# Mutating a minibinder against a Burkholderia MoaD/ThiS protein

The target is a MoaD/ThiS family protein from the Burkholderia cepacia complex, and the starting design was an 88-residue minibinder.

Target sequence: MLIKMPTVIFPRQLRQFTAGNAKHETKTTAFRTILDEIFALYPGLVGPVALPNGEIQPFIGIFVSGRRVSSEDMSTLSIASDAEVAIISAVAGG

Starting binder: MKKLRQFYVEKVKDGKADALIVYEENGEEYLRKIPNVSLKKLKKLPVEPGMNIFFSVDDKGKITPENDIPAEAAKELIKLLKKIVKKL

The target's site combined basic patches (Arg12 and Arg15 in a helix, Arg67 and Arg68 in a loop) with nonpolar residues such as Pro11, Phe63, Ala86 and Ile88. All structures and binding effects here were predicted, and none was measured. Each step mutated the best binder so far, called the incumbent.

## Step 1: Glu28Asp, Glu29Phe, Leu31Asp

Glu28Asp, Glu29Phe and Leu31Asp together ranked far worse than the starting design. In the binder's third strand, Glu28 and Glu29 had formed salt bridges with target Arg67 and Arg68, while Leu31 lay against target Phe63. The variant could not be placed reliably. Removing one charge and putting another beside an aromatic ring were both plausible costs.

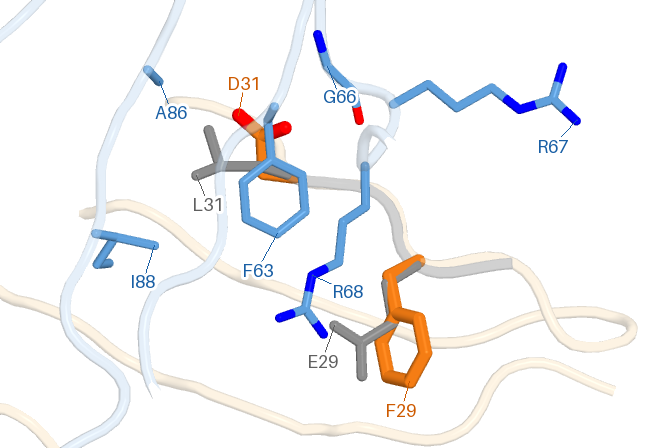
Glu29Phe and Leu31Asp near target Phe63, Arg67 and Arg68, with old side chains gray, new ones orange and target residues blue. Only one of the repeated predictions is pictured each time, with dashes for its possible hydrogen bonds; the discussion ignores those that don't recur across predictions.

## Step 2: Asn52Ala, Ala71Glu, Leu81Ala

The combination of Asn52Ala, Ala71Glu and Leu81Ala was inferior by the score. Asn52, in the fourth strand, had grazed target Gln13 and Ser89, whereas alanine met target Arg12. The two helix positions made no lasting target contact. Binder Glu66 gained a contact with target Ala92, but losses included the salt bridge from binder Lys33 to target Glu84. No single mutation could be blamed.

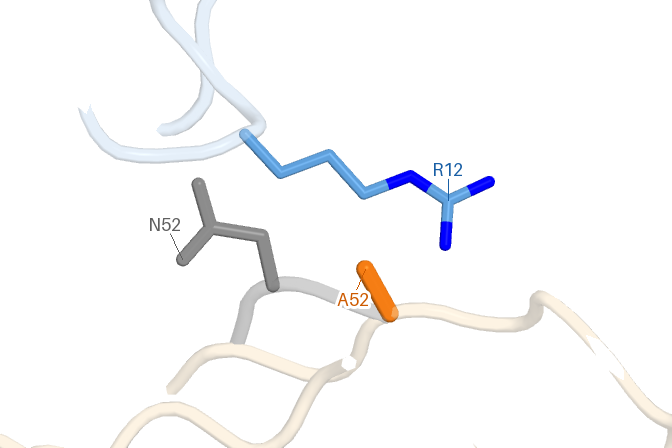
Asn52Ala beside target Arg12.

## Step 3: Leu31Lys

With Leu31Lys alone, predicted binding was greatly reduced. Leucine had rested on target Phe63 while its backbone hydrogen-bonded to target Gly66, and the lysine variant had no dependable binding geometry. Lysine can make the same backbone bond, so the likely problem was a positive charge on a nonpolar patch near arginines.

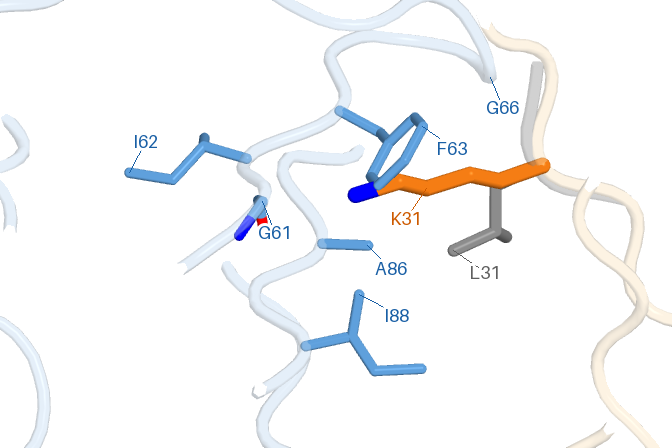
Leu31Lys with target Phe63, Gly66, Ala86 and Ile88.

## Step 4: Glu29Arg, Tyr30Ala, Asn67Met

Glu29Arg, Tyr30Ala and Asn67Met were strongly disfavored by the calculation, which left the complex uncertain. Binder Asn67 was a loop residue without steady target contact, making the strand mutations the likelier causes. Arg29 replaced the acidic partner of target Arg68 with a like charge, and Ala30 removed the ring that had lain against target Arg67.

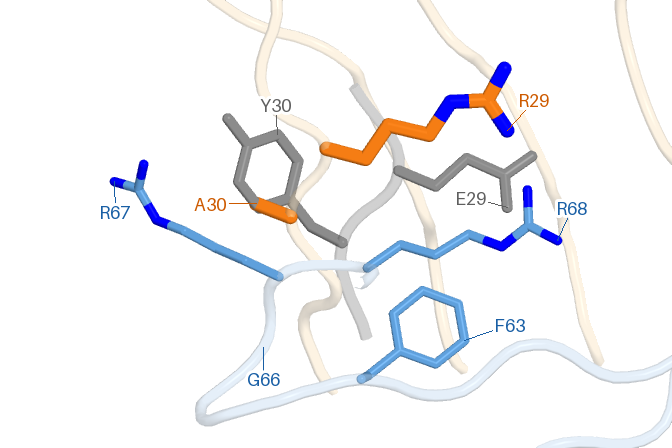
Glu29Arg and Tyr30Ala near target Arg67 and Arg68.

## Step 5: Glu10Asp, Glu29Arg, Leu31Ile

The variant carrying Glu10Asp, Glu29Arg and Leu31Ile ranked much worse. Glu10, in the first strand, had formed a salt bridge with target Arg15, and Leu31 had covered target Phe63. Both replacements were conservative, so suspicion fell on the charge reversal facing target Arg68, though no trustworthy model of the complex emerged to check this.

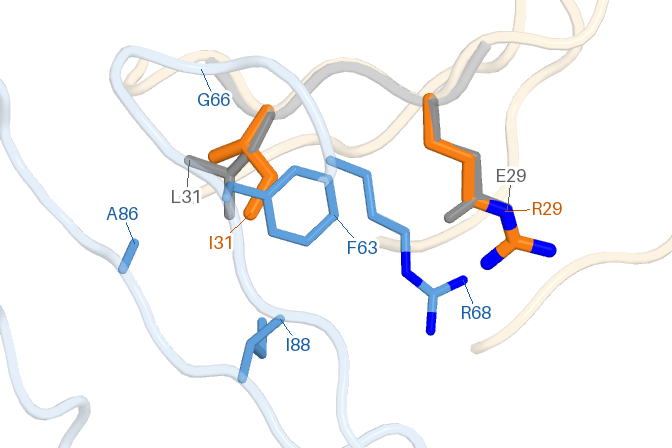
Leu31Ile and Glu29Arg near target Phe63 and Arg68.

## Step 6: Pro49Tyr

Pro49Tyr was predicted to be harmful. Tyrosine kept this loop position's contact with target Arg12 and added a hydrogen bond to target Arg15. However, binder Glu10 lost its salt bridge to that same arginine and its contact with target Pro11, and binder Tyr8 left target Ile88. The bulky ring seemed to have bought its hydrogen bond at the first strand's expense.

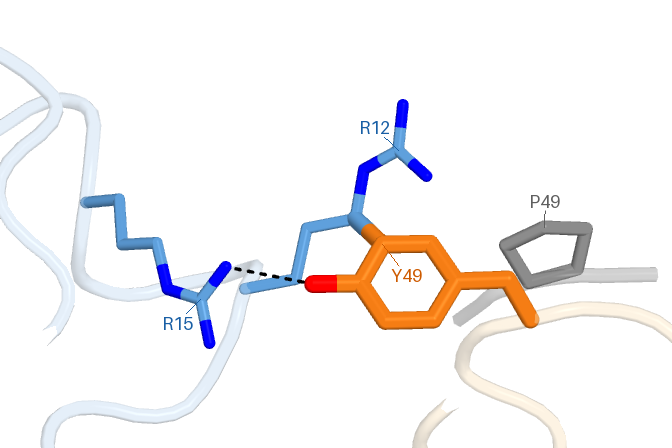
Pro49Tyr with target Arg12 and Arg15.

## Step 7: Val22Thr, Glu29Arg, Asp68Gln

Combining Val22Thr, Glu29Arg and Asp68Gln sharply reduced predicted binding and gave no credible arrangement of the two proteins. Val22, in the second strand, had touched target Phe63, while binder Asp68 had no steady partner on the target. Repulsion between Arg29 and target Arg68 was again a reasonable, unproven explanation.

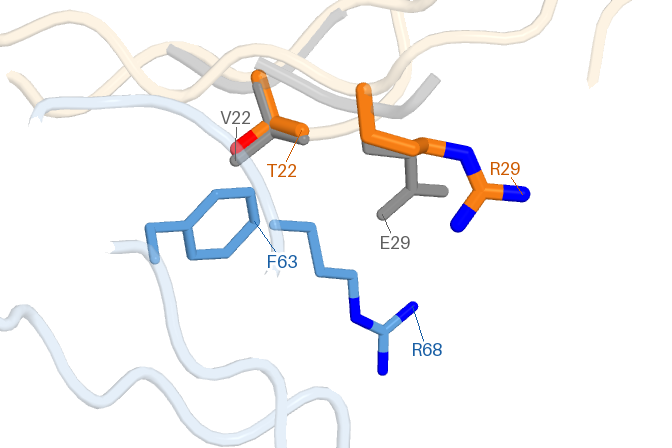
Glu29Arg and Val22Thr near target Phe63 and Arg68.

## Step 8: Gln6Leu

On its own, Gln6Leu ranked worse. Glutamine in the first strand had hydrogen-bonded to the backbone of target Ser89; leucine has no polar group to do so and only brushed target Ile88. The same Tyr8 and Glu10 contacts were lost as in step 6, suggesting that the glutamine helped hold the strand in position.

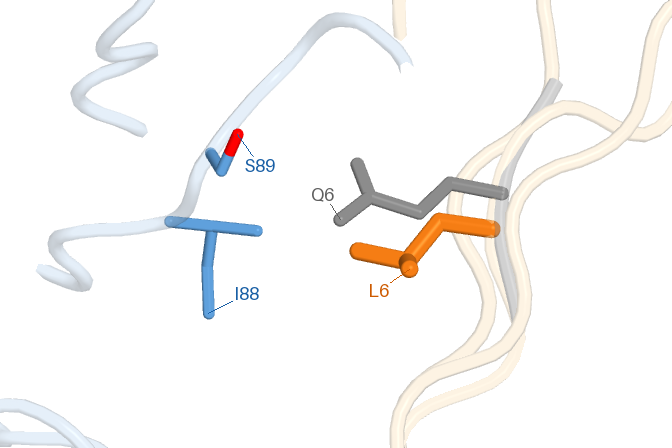
Gln6Leu beside target Ile88 and Ser89.

## Step 9: Glu10Leu, Glu29Leu, Pro49Ala

Glu10Leu, Glu29Leu and Pro49Ala were predicted to be very harmful as a set. The leucines removed the acidic partners of target Arg15 and Arg68, and alanine replaced the proline that met target Arg12. The variant's placement was unreliable, plausibly because both basic patches had lost a complementary charge.

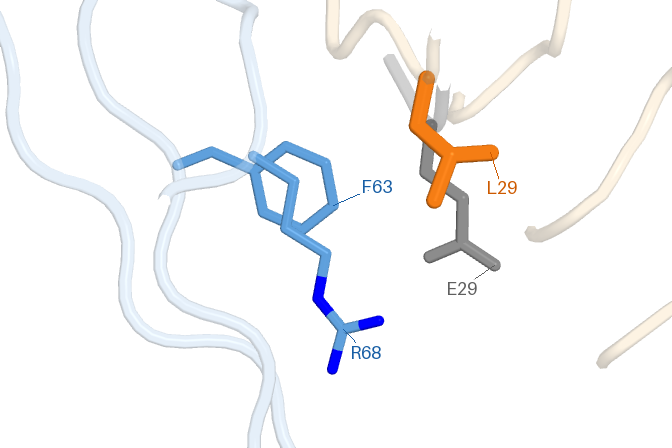
Glu29Leu near target Phe63 and Arg68.

## Step 10: Glu28Asp, Glu29Val, Tyr30Asp

Glu28Asp, Glu29Val and Tyr30Asp made the binder far inferior by the score, with no convincing bound model. All three positions had engaged target Arg67 or Arg68. The stretch kept its net charge, which hinted that the reach and placement of side chains mattered beyond overall acidity.

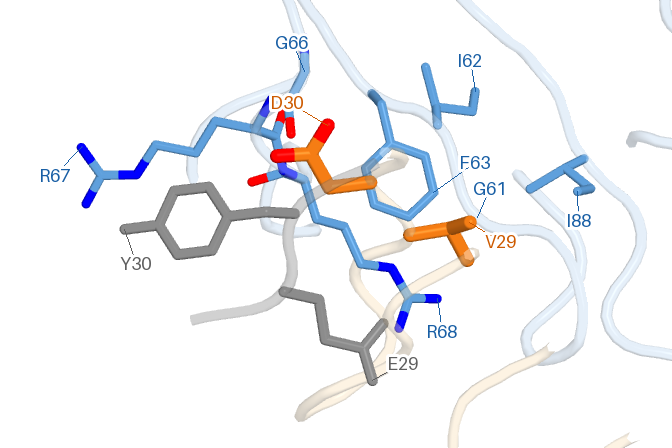
Glu29Val and Tyr30Asp near target Phe63, Arg67 and Arg68.

## Step 11: Val12Ile, Lys33Ile, Phe54Glu

Val12Ile, Lys33Ile and Phe54Glu were together favored by the calculation, and this variant became the incumbent. Binder position 12 made no steady target contact before or after. Ile33 gave up the salt bridge to target Glu84. Phe54, in the fourth strand, had covered target Ala90, Val91 and Ala92, whereas glutamate reached only Ala90. Binder Glu10 gained packing against target Arg12.

These contacts did not readily explain the gain. A more negative binder may have suited the basic site, but no mutation was tested separately.

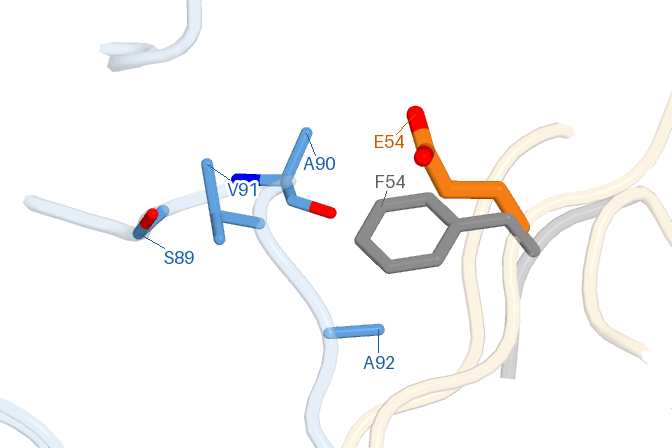
Phe54Glu with target Ser89, Ala90, Val91 and Ala92.

## Step 12: Gln6Met, Glu10Asp, Tyr30Phe

Adding Gln6Met, Glu10Asp and Tyr30Phe gave a design that ranked far below the incumbent and could not be positioned with confidence. Methionine removed the amide that bonded to target Ser89, echoing step 8. Aspartate shortened the acid facing target Arg15, and phenylalanine dropped the hydroxyl from the ring beside target Arg67. Their separate effects remained unknown.

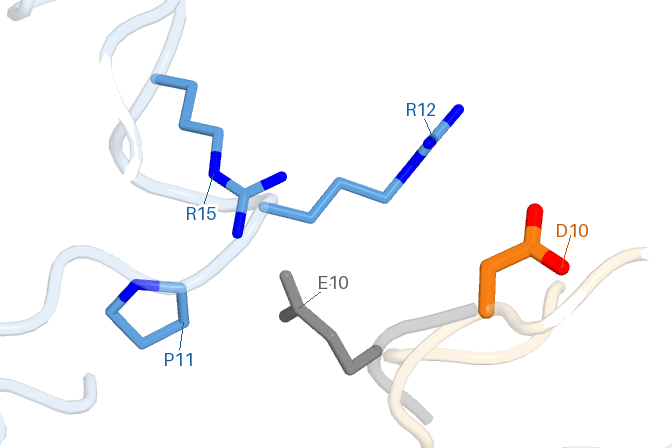
Glu10Asp near target Pro11, Arg12 and Arg15.

## Step 13: Gly50Asp

Gly50Asp improved predicted binding and was carried forward. Glycine, in the fourth strand, had only skimmed target Arg12. Aspartate lay against that arginine and formed a salt bridge with it, while binder Pro49 lost its contact there. Since this was the only mutation, the new charge pair was the natural explanation.

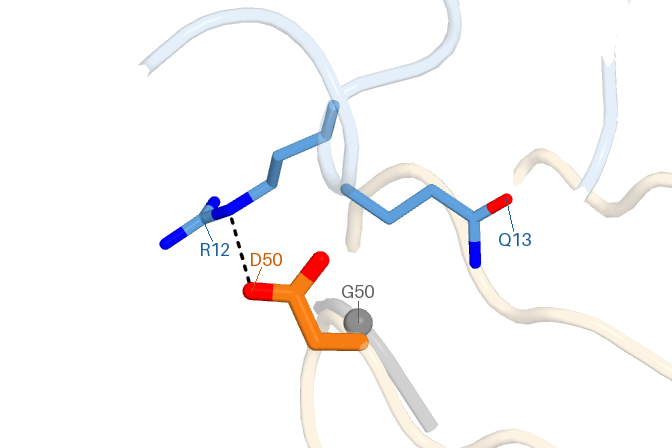
Gly50Asp with target Arg12 and Gln13.

## Step 14: Val22Gln

The calculation heavily disfavored Val22Gln. Both side chains touched target Phe63, so the contacts alone did not explain the drop. Glutamine is longer and more flexible, and lacks the beta branch that suits a strand, so it may have fitted this spot poorly.

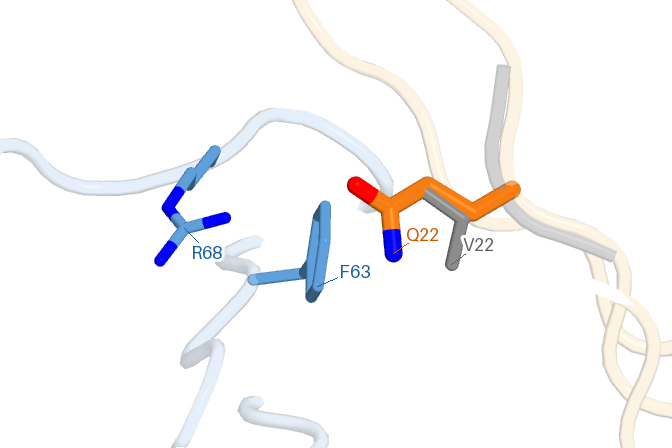
Val22Gln near target Phe63 and Arg68.

## Step 15: Tyr30Asp

Tyr30Asp by itself ranked far worse, and the predicted complex became unreliable. An acid beside target Arg67 might look attractive, but tyrosine had offered that arginine a broad surface to lie on. The short aspartate probably could not replace this packing or the ring's support of the strand.

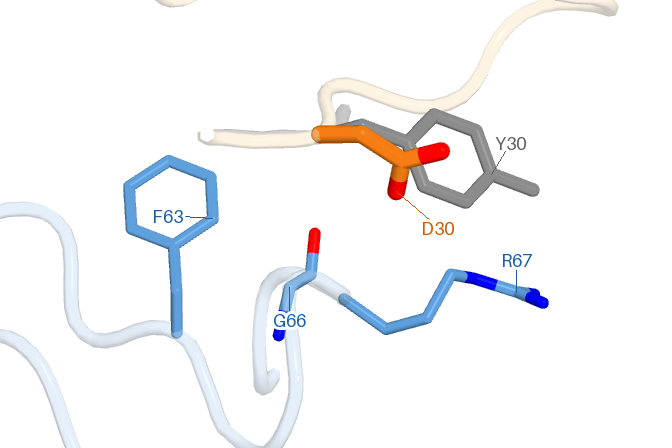
Tyr30Asp near target Phe63, Gly66 and Arg67.

## Step 16: Glu10Asp, Leu20Met, Val22Thr

With Glu10Asp, Leu20Met and Val22Thr, the binder was superior by the score and became the incumbent. Asp10 kept the salt bridge to target Arg15 and the hydrogen bond to the Arg12 backbone, but shed its packing against target Pro11 and Arg12. In the second strand, Met20 touched target Pro11 and Ile88 as leucine had, and Thr22 stayed on Phe63. Binder Tyr8, Leu31 and Pro49 gained contacts with target Pro11, Ala86 and Arg12, respectively, while binder Glu54 left target Ala90.

Credit could not be divided, although Asp10 and Thr22, both present in earlier losing combinations, were evidently tolerated here. Threonine is shaped like valine, suggesting that glutamine's problem had been more than polarity.

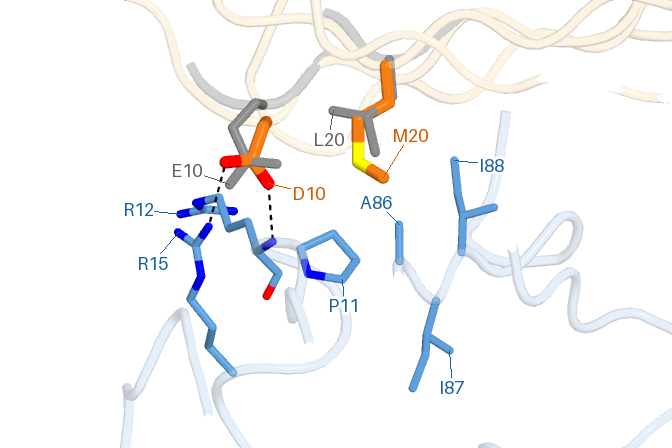
Glu10Asp and Leu20Met near target Pro11, Arg12, Arg15 and Ile88.

## What the predictions favored on this target

The best design combined the mutations of steps 11, 13 and 16. It ranked far better than the start and had a confidently predicted interface.

Final binder: MKKLRQFYVDKIKDGKADAMITYEENGEEYLRIIPNVSLKKLKKLPVEPDMNIEFSVDDKGKITPENDIPAEAAKELIKLLKKIVKKL

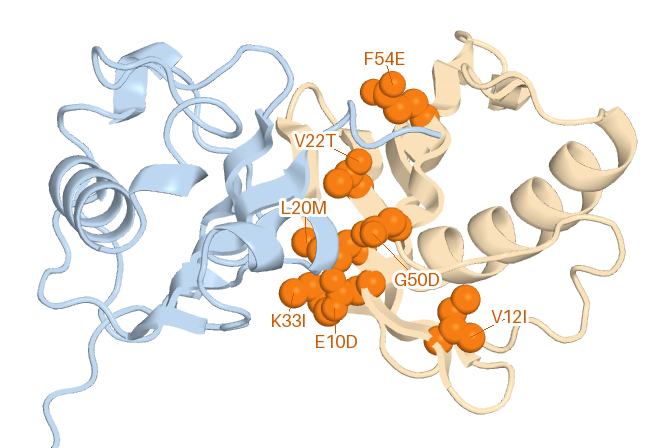
The final complex, with the target pale blue, the binder pale orange and side chains that differ from the start as orange spheres.

The predictions favored acids placed to meet the target's arginines: binder Asp50 at Arg12, Asp10 at Arg15, Glu28 at Arg67 and Glu29 at Arg68. Asp50 had the clearest support. Every variant that replaced Glu29 ranked far worse, though each carried other mutations too.

The binder's third strand paired its backbone with target Gly66 and Arg68, and did best with tyrosine at position 30 and leucine at 31. The target's nonpolar patch also took a compact, beta-branched residue at binder position 22 and leucine or methionine at 20. In the first strand, Gln6 supplied a hydrogen bond to target Ser89, and Tyr8, never mutated, contacted target Pro11, Gln13 and Ile88.

The calculations argued against a charge at binder position 31, aspartate at 30, a long polar side chain at 22, a bulky ring at 49 and losing the amide at 6. Overall, they favored pairing the target's arginines with acids while preserving the close packing between those pairs.